Editing an antibody Fv against a DUF6309 family protein

The target is a DUF6309 family protein from Nocardiopsaceae, possibly a single domain of it: MKTIATVTPDDVLRRFRATHPVSDEVSRRTNEYAEGILDLASRQLGGTWHRVALDREDVLATVLPWHTGEGGELVLVDPEGTTVADAVDTLSSWEGRYIESNPVCWGKLAWHAAADPSPVFLSSSAVDHPYYERLERTDALTHLDGLHRMLAWALWGRLPDGPRLEAYVAGPL

The starting Fv, numbered sequentially along its heavy (H:) and light (L:) chains, with unprefixed residues belonging to the target, is: VH: QVQLQESGPGLVKPSETLSLTCTVSGYSPFMETEDNWIRQPFGKGLEWMGYINLNGKTSFNPSLKNRVTISRDTSKNQFSLKLSSVTAADTAVYYCARTGDGFYLAYWGQGTTVTVSS VL: DIQMTQSPSSLSASVGDRVTITCRASQDISNYLNWYQQKPGKAPKLLIYYSSFRYSGVPSRFSGSGSGTDYTFTISSLQPEDIATYFCQQSYYDPFTFGGGTKLEIK

Computed backbone of the complex, before any changes:
Amino acid sequence: MKTIATVTPDDVLRRFRATHPVSDEVSRRTNEYAEGILDLASRQLGGTWHRVALDREDVLATVLPWHTGEGGELVLVDPEGTTVADAVDTLSSWEGRYIESNPVCWGKLAWHAAADPSPVFLSSSAVDHPYYERLERTDALTHLDGLHRMLAWALWGRLPDGPRLEAYVAGPL
Amino acid sequence: QVQLQESGPGLVKPSETLSLTCTVSGYSPFMETEDNWIRQPFGKGLEWMGYINLNGKTSFNPSLKNRVTISRDTSKNQFSLKLSSVTAADTAVYYCARTGDGFYLAYWGQGTTVTVSS
Amino acid sequence: DIQMTQSPSSLSASVGDRVTITCRASQDISNYLNWYQQKPGKAPKLLIYYSSFRYSGVPSRFSGSGSGTDYTFTISSLQPEDIATYFCQQSYYDPFTFGGGTKLEIK
């Protein structure tokens, strides 16, 4: 991971909005939700953000919070959290079952397999929010926004050897 | 699995405030989760009343907006409904429900009947 | 608000019949259309989400189709246990809105 600059919450929000256009009511609600998480991270972690560049190892070690696929049957990430690497292994172990039971989520992954990379948003410690309250790993970079992108990049071999993936990290490094 | 249970008084007097609580238990892992209140007058259709999401943001049915409050108590895994100035028209079965990914109501409580009567 | 026009309001059919229920949205809802079954005295149960995907554990005789404003729910071979009221619901726009329901009875 390479630190590039210290940035403000307004810089982060501007970049988030530039890379998350509102095209319909669903994207409006989804973006508002994500912005709320970013704002919470800003308030709780001192209002300092870092623009960084991630490599493959940085992304694979990122902690994902609590996440189940649609329909609630296939638990991708338990409340205790897991890394992107472990979540990719879990997805691979399900083979075709994930596609069958999670067609909407799979569509997001497949779209990001080919889409231009966009920044992900992380924190250096757990944010006080229901997603993170049971996390066991609090000393690693933790996902705030970009779960499907990171999974898609890992699954389709798009993670770079060197630090080139744009990301924003709330809190001290 | 996620389980939801409504609780509160079954009888409320006209002009008073209806107050219900939904207790959420079990594993509830959705990234985007809204906790909803839906009501159904006897023999009639379903009416969405509003939701609160995990960030604490609320959205209400405009037909009820000025009478409805939804709040969350994260320490108790509960969310609550208040409906002010009730009339006999507010007599219904009240459900709490949680959305899953794709914005469908995947988990429902058993429902609780509230009668508004003097 | 998005009006959901569901038809018919009631339906009587024989075991083994193909049953079709329709919903029309007043605006394009981009497949954010769900179908629920409600038996008397019970909470609604999700059957179909996102226009056409069966929720876990739902029998294959239940299906959904459609896009834009026009959506269809089908029971390919009606069974006695399918006596219920069926509702469509859009989740694209706030407020979420339900169709008026279709009460299904067996002849």
């Amino acid at each position: 991971m390479k630190t590039i600059a210290t940035v403000t919450p307004d810089d982060v929000l501007r970049r988030f909005r530039a890379t998350h256009p509102v095209s319909d009511e669903v994207s409006r609600r989804t973006n508002e939700y994500a912005e709320g998480i970013l704002d919470l991270a800003s308030r709780q972690l001192g209002g300092t953000w870092h623009r960084v560049a991630l490599d493959r190892e940085d992304v694979l070690a990122t902690v994902l919070p609590w996440h189940t696929g649609e329909g609630g049957e296939l638990v991708l990430v338990d409340p205790e959290g897991t890394t992107v690497a472990d979540a990719v292994d879990t997805l691979s172990s399900w083979e075709g079952r994930y596609i069958e039971s999670n067609p909407v989520c799979w569509g997001k992954l497949a779209w990001h397999a080919a889409a231009d990379p966009s920044p992900v948003f992380l924190s250096s410690s757990a944010v006080d929010h229901p997603y993170y309250e049971r996390l066991e790993r609090t000393d690693a970079l933790t996902h705030l926004d970009g779960l499907h992108r990171m999974l898609a990049w890992a699954l389709w071999g798009r993670l770079p050897d060197g630090p080139r993936l744009e990301a924003y990290v709330a809190g001290p490094l | 699995q996620v389980q939801l249970q409504e609780s509160g008084p079954g009888l409320v007097k006209p002009s008073e405030t209806l107050s219900l609580t939904c207790t959420v238990s079990g594993y509830s892992p959705f990234m985007e989760t809204e906790d909803n209140w839906i009501r159904q007058p006897f023999g009639k259709g379903l009416e969405w009343m509003g939701y609160i999401n995990l960030n604490g943001k609320t959205s209400f049915n405009p037909s009820l907006k000025n009478r409805v409050t939804i709040s969350r108590d994260t320490s108790k895994n509960q969310f609550s409904l208040k409906l002010s100035s009730v009339t006999a028209a507010d007599t219904a079965v009240y459900y709490c429900a949680r959305t899953g990914d794709g914005f469908y109501l995947a988990y429902w409580g058993q429902g609780t009947t509230v009668t508004v009567s003097s | 608000d998005i009006q959901m026009t569901q038809s018919p309001s009631s339906l009587s059919a024989s075991v083994g019949d193909r049953v079709t229920i329709t919903c029309r949205a007043s605006q394009d809802i981009s497949n954010y259309l769900n179908w629920y079954q409600q038996k008397p005295g019970k909470a609604p149960k999700l059957l179909i989400y996102y226009s056409s995907f069966r929720y876990s554990g739902v029998p294959s005789r239940f299906s959904g189709s459609g896009s834009g404003t026009d959506y269809t729910f089908t029971i390919s071979s009606l069974q006695p246990e399918d006596i219920a009221t069926y509702f469509c619901q859009q989740s694209y726009y706030d407020p979420f809105t339900f169709g008026g329901g279709t009460k299904l009875e067996i002849k």

All structures and binding outcomes here are computed by a model, not measured.

The first design is H:M31P + H:N55F + H:Y104E. H:M31 touches H67 and hydrogen-bonds through its backbone to Y131, H:N55 hydrogen-bonds to H129 and the Y33 backbone, and H:Y104 grazes E70 and G71. The predicted effect is negative. The phenylalanine meets Y33, G36, I37 and H129, but the glutamate finds no steady partner, and the proline, which has no backbone NH to donate, loses the Y131 bond. These losses may outweigh the added contact.

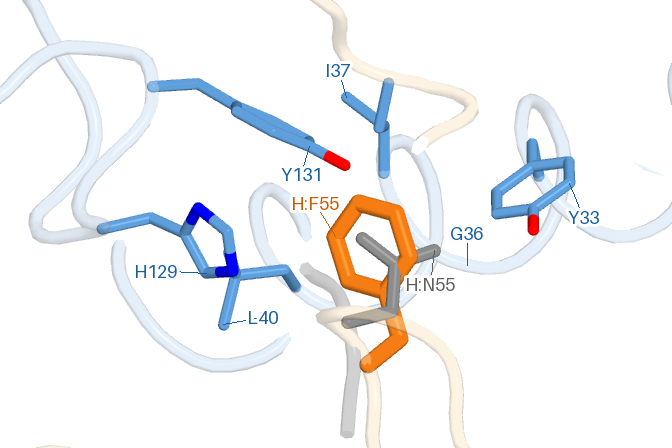
H:N55F near Y33, G36, I37 and H129, with the old side chain gray, the new one orange and target residues blue. Throughout, dashed lines are the polar contacts of just the one model drawn; the text counts only contacts that most of the models share.

H:P29E + H:F30D + H:L54E also starts from the original sequence, where H:P29 rests on W66 and T68, the H:F30 backbone bonds to Y131, and H:L54 lies against H129, P130 and Y131. This design is predicted to bind worse. H:E29 bonds to T68 but leaves W66, H:D30 keeps the backbone bond, and H:E54 loses P130. Acidic groups probably suit these largely ring-lined surfaces poorly.

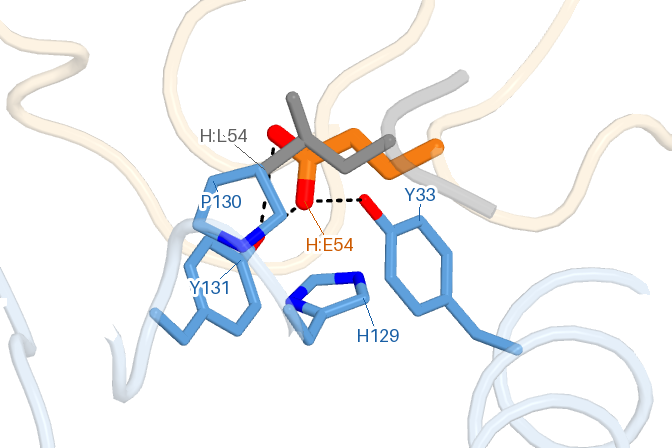
H:L54E beside Y33, H129, P130 and Y131.

H:G102L adds a side chain in CDR-H3, where glycine makes no steady contact. The edit is expected to help. Leucine reaches E70 and V104, plausibly burying nonpolar surface that glycine leaves open. H:E34 also gains a salt bridge to R29, and H:F103 settles against that arginine. This design becomes the parent sequence.

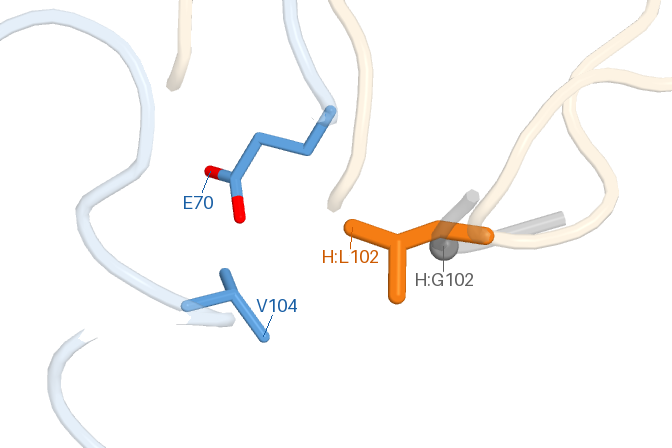
H:G102L with E70 and V104.

In H:P29L + L:Y49L + L:S91P, the outgoing H:P29 contacts W66 and Y131, framework residue L:Y49 hydrogen-bonds to E70 and touches G71, and the L:S91 backbone bonds to R29. The result is a poorer predicted binder. L:P91 keeps its bond, but H:L29 shifts to P130 and L:L49 only leans on E70. Losing the tyrosine hydroxyl or the proline's rigidity could be responsible.

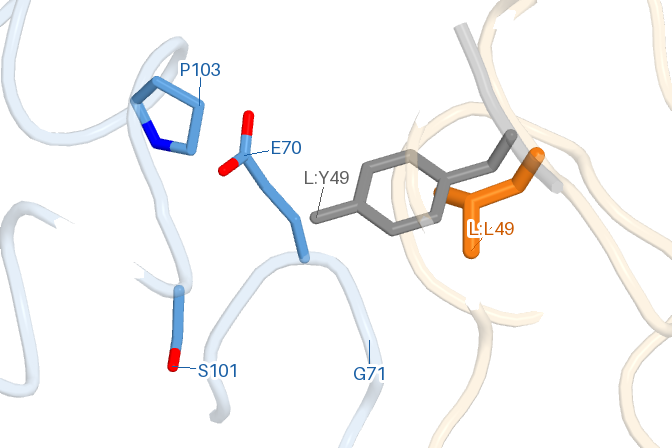
L:Y49L among E70, G71, S101 and P103.

H:N53H changes a CDR-H2 residue lying against Y33. It is expected to hurt. Histidine still meets Y33, while the H:E34 salt bridge to R29 disappears, so the larger side chain may disturb its neighbours.

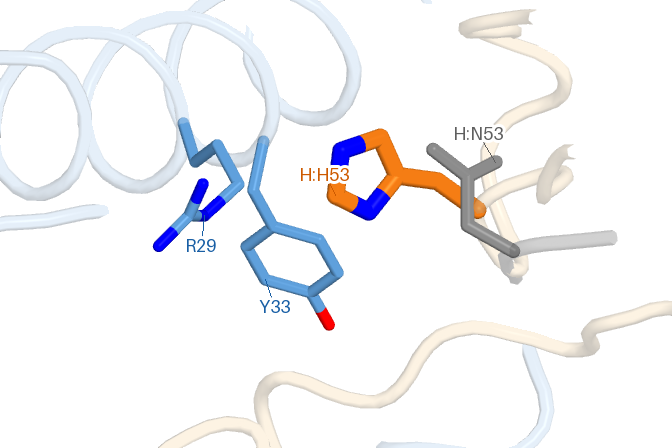
H:N53H near R29 and Y33.

H:L102Q + L:Y55P + L:F96R replaces the leucine on E70 and V104, a tyrosine on G71 and G72, and a phenylalanine on R29. Predicted binding is about unchanged. Glutamine retains V104, proline loses steady contact, and arginine brings a like charge near R29. A new salt bridge from L:D94 to R29 may compensate, but the contacts do not really explain this tolerance. The parent sequence stays.

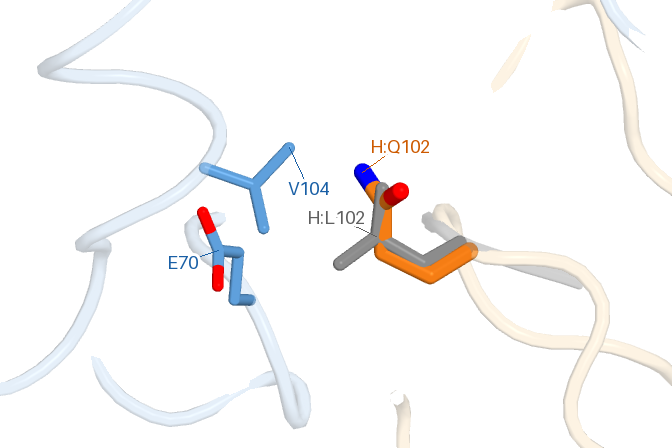
H:L102Q with E70 and V104.

H:T33I alters a CDR-H1 threonine that only brushes Y33. The predicted effect is neutral, and the edit is not kept. Isoleucine has no steady partner, suggesting that nonpolar bulk adds little when it does not reach the target.

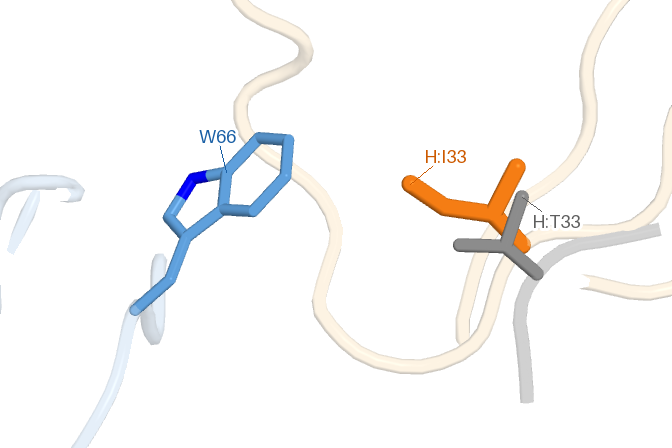
H:T33I shown with W66.

L:Y55D substitutes only the CDR-L2 tyrosine covering G71 and G72. The design is predicted to bind worse. Aspartate scarcely reaches G71, and H:D101 and H:Y104 lose contact with E70. Glycines expose backbone that a flat ring can cover, whereas a short carboxylate covers little and may be repelled by this acidic loop.

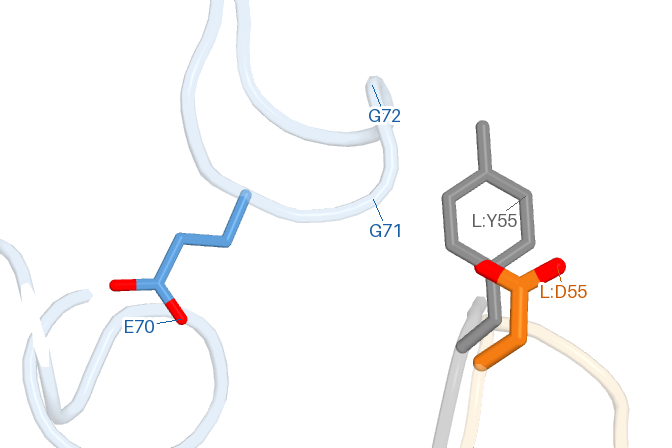
L:Y55D beside E70, G71 and G72.

The next design is H:E32S + H:N55F + H:A106L. H:E32 touches T30 and Y33, H:N55 bonds to H129 and the Y33 backbone, and H:A106 has no steady contact. The predicted effect is positive, and this becomes the parent sequence. Serine stays on Y33, leucine makes no steady contact, and phenylalanine spreads across Y33, G36, I37, L40 and H129. Covering that largely hydrophobic helix face is an appealing explanation. However, H:N55F also appears in the unfavorable first design, so it cannot take sole credit.

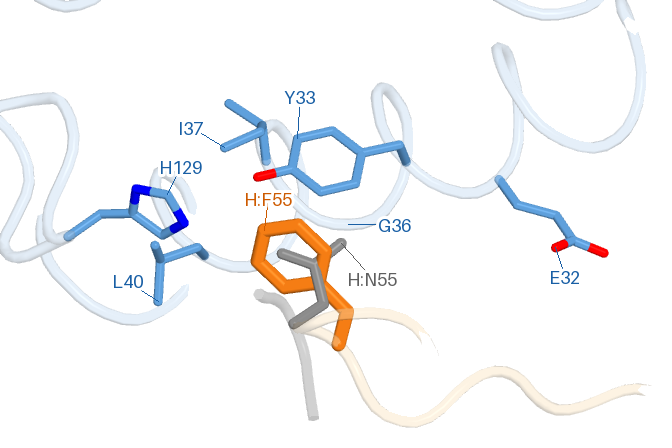
H:N55F against Y33, G36, I37, L40 and H129.

L:F53A removes a ring lying along E100, S101 and P103. Predicted binding hardly moves, and the parent sequence is retained. Alanine only skims P103, so the ring's contacts seem to contribute little.

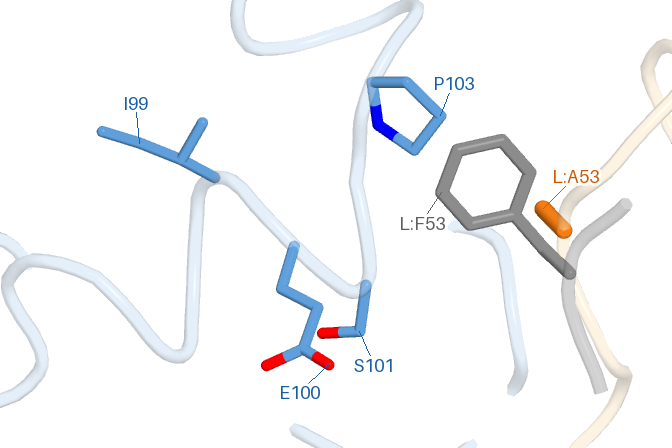
L:F53A near E100, S101 and P103.

H:F103Q + L:Y93R + L:F96S edits both CDR3 loops. H:F103 contacts V26 and R29, L:Y93 grazes E25, and L:F96 touches R29. The design is neither a better nor a poorer predicted binder and is set aside. Glutamine keeps R29, arginine remains marginal at E25, and serine loses contact. Aromatic cover for R29 appears dispensable in this combination.

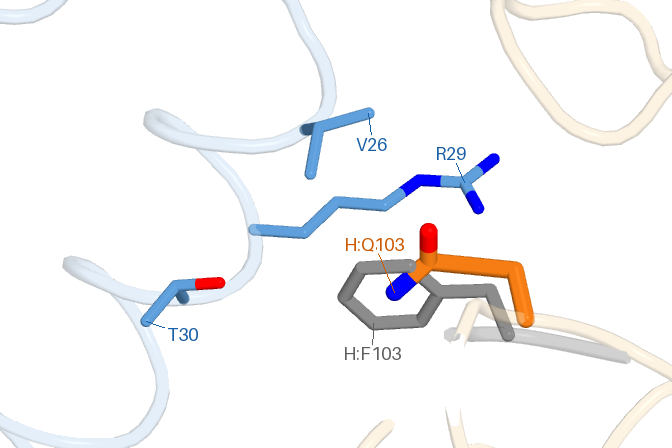
H:F103Q with V26, R29 and T30.

L:Y55N puts a neutral amide in place of the tyrosine on G71 and G72. The predicted effect is strongly negative. Asparagine makes no steady contact, and CDR-H1 loses hydrogen bonds to T68 and Y131. Charge alone therefore seems unlikely to explain the aspartate result, as both short side chains leave the glycines uncovered.

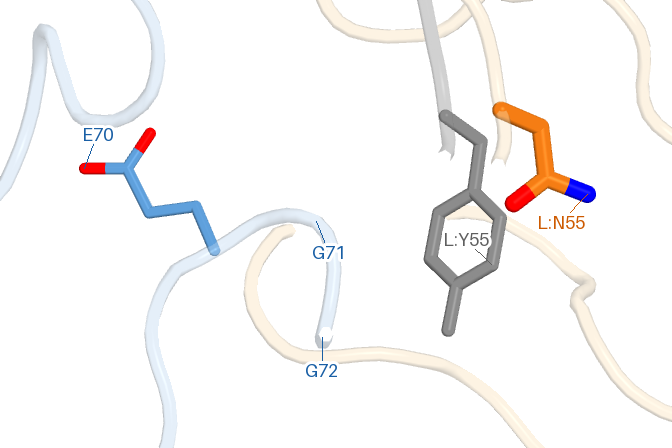
L:Y55N beside E70, G71 and G72.

L:Y55Q offers a longer amide to the same glycines. It is expected to hurt, though less severely. Glutamine hydrogen-bonds to the G71 backbone, but neighbouring L:S56 loses G71 and E73. A polar contact apparently cannot replace the ring, although the earlier proline design shows that losing it is not always costly in combination.

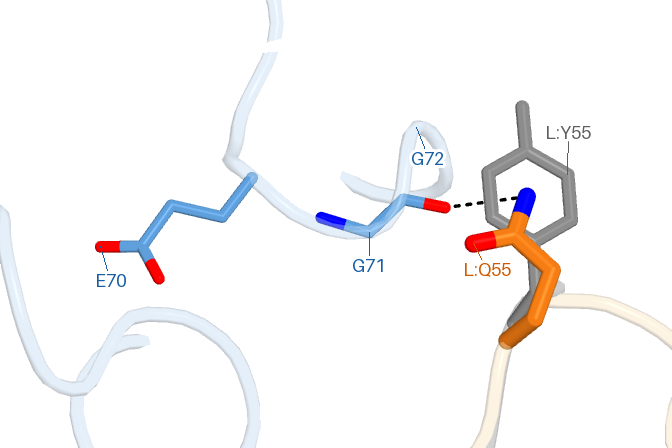
L:Y55Q beside E70, G71 and G72.

In H:S28P + H:F55I + L:S56R, H:S28 starts at the fringe of W66 and Y131, H:F55 covers the patch around I37, and L:S56 touches E73 and shares a backbone bond with G71. This is a poorer predicted binder. Proline meets R134 and arginine adds G72, but isoleucine misses L40 and H129, and H:P29 loses W66 and its T68 bond. Reduced coverage or a reshaped CDR-H1 could be the cause.

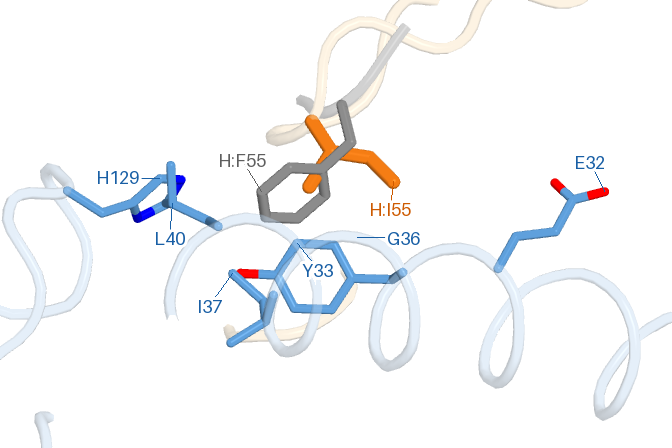
H:F55I with Y33, G36, I37, L40 and H129.

H:S28F + H:L54M + L:Y50W changes that fringe serine, a leucine on Y33, and a tyrosine on P103 and V104. The predicted effect is negligible, and nothing is carried forward. Phenylalanine just brushes W66, while methionine and tryptophan keep their predecessors' partners. The extra bulk seems to find no useful new surface.

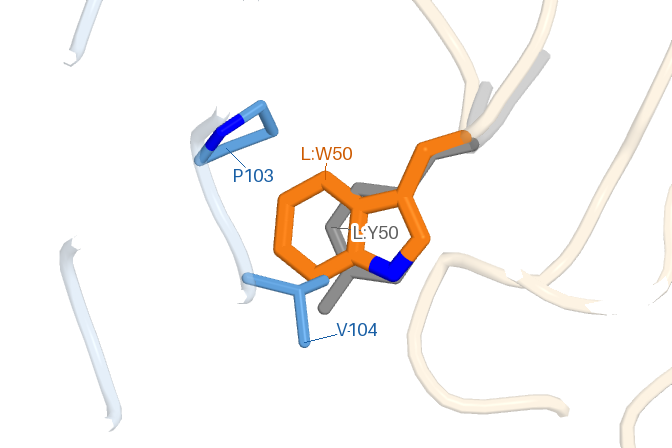
L:Y50W against P103 and V104.

For H:S32N + H:N53Y + L:F96L, the parent sequence has H:S32 on Y33, H:N53 just reaching E32 and Y33, and L:F96 on R29. The design is predicted to bind worse. Asparagine keeps Y33, tyrosine contacts E32 and bonds to the R29 backbone, and leucine loosens from R29. CDR-H1 loses bonds to T68 and Y131. As with histidine, a ring at H:53 may displace its neighbours.

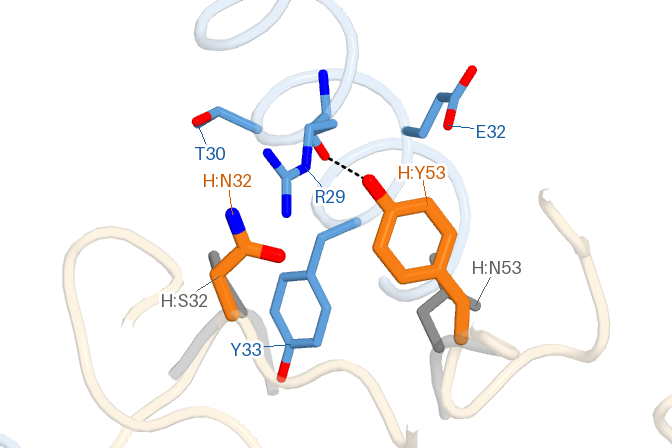
H:N53Y and H:S32N near R29, T30, E32 and Y33.

H:E34Q + H:N53T + H:L102F edits the glutamate paired with R29, the asparagine skirting E32 and Y33, and the leucine on E70 and V104. The predicted effect is negative. Phenylalanine keeps both partners, threonine grazes E32, and uncharged glutamine gives up the salt bridge. That lost charge pair is a plausible cause, though it is not tested alone.

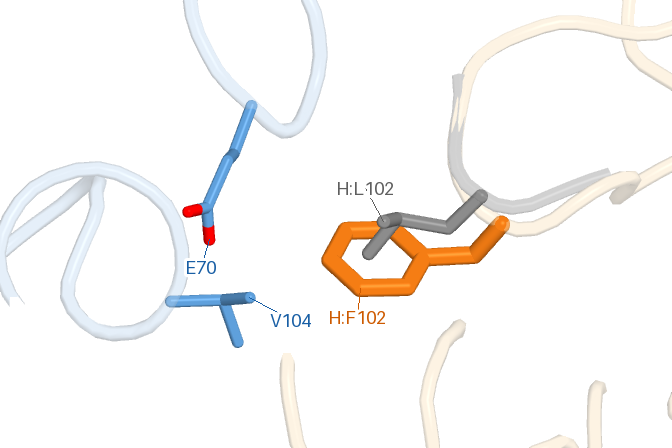
H:L102F with E70 and V104.

The best design carries H:E32S + H:N55F + H:G102L + H:A106L and is predicted to bind far better than the start: VH: QVQLQESGPGLVKPSETLSLTCTVSGYSPFMSTEDNWIRQPFGKGLEWMGYINLFGKTSFNPSLKNRVTISRDTSKNQFSLKLSSVTAADTAVYYCARTGDLFYLLYWGQGTTVTVSS VL: DIQMTQSPSSLSASVGDRVTITCRASQDISNYLNWYQQKPGKAPKLLIYYSSFRYSGVPSRFSGSGSGTDYTFTISSLQPEDIATYFCQQSYYDPFTFGGGTKLEIK

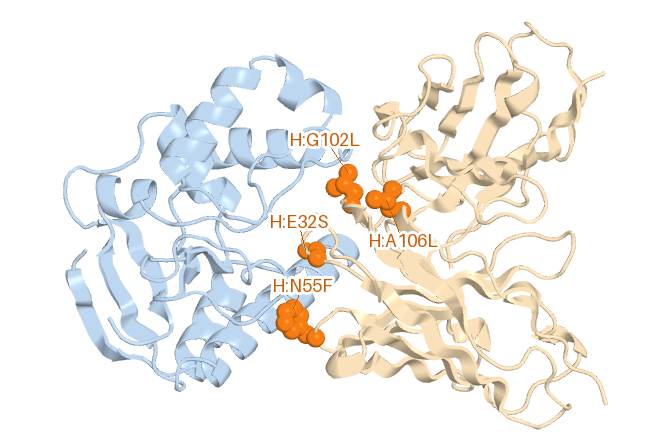
The whole final complex, with the target pale blue, the binder pale orange and the side chains that differ from the start as orange spheres.

The predictions favor a binder that covers the target's exposed nonpolar and backbone surfaces. The clearest single-edit evidence supports leucine over glycine at H:102, against E70 and V104, and tyrosine at L:55, over G71 and G72. Evidence from combined edits suggests phenylalanine at H:55 for the Y33, I37 and L40 patch, an acid at H:34 facing R29, tyrosine at L:49 by E70, and proline at H:29 against W66 and T68. L:F53 and L:Y50 appear more forgiving. The predictions disfavor aspartate or amides at L:55, rings at H:53, and added acids across H:29, H:30 and H:54.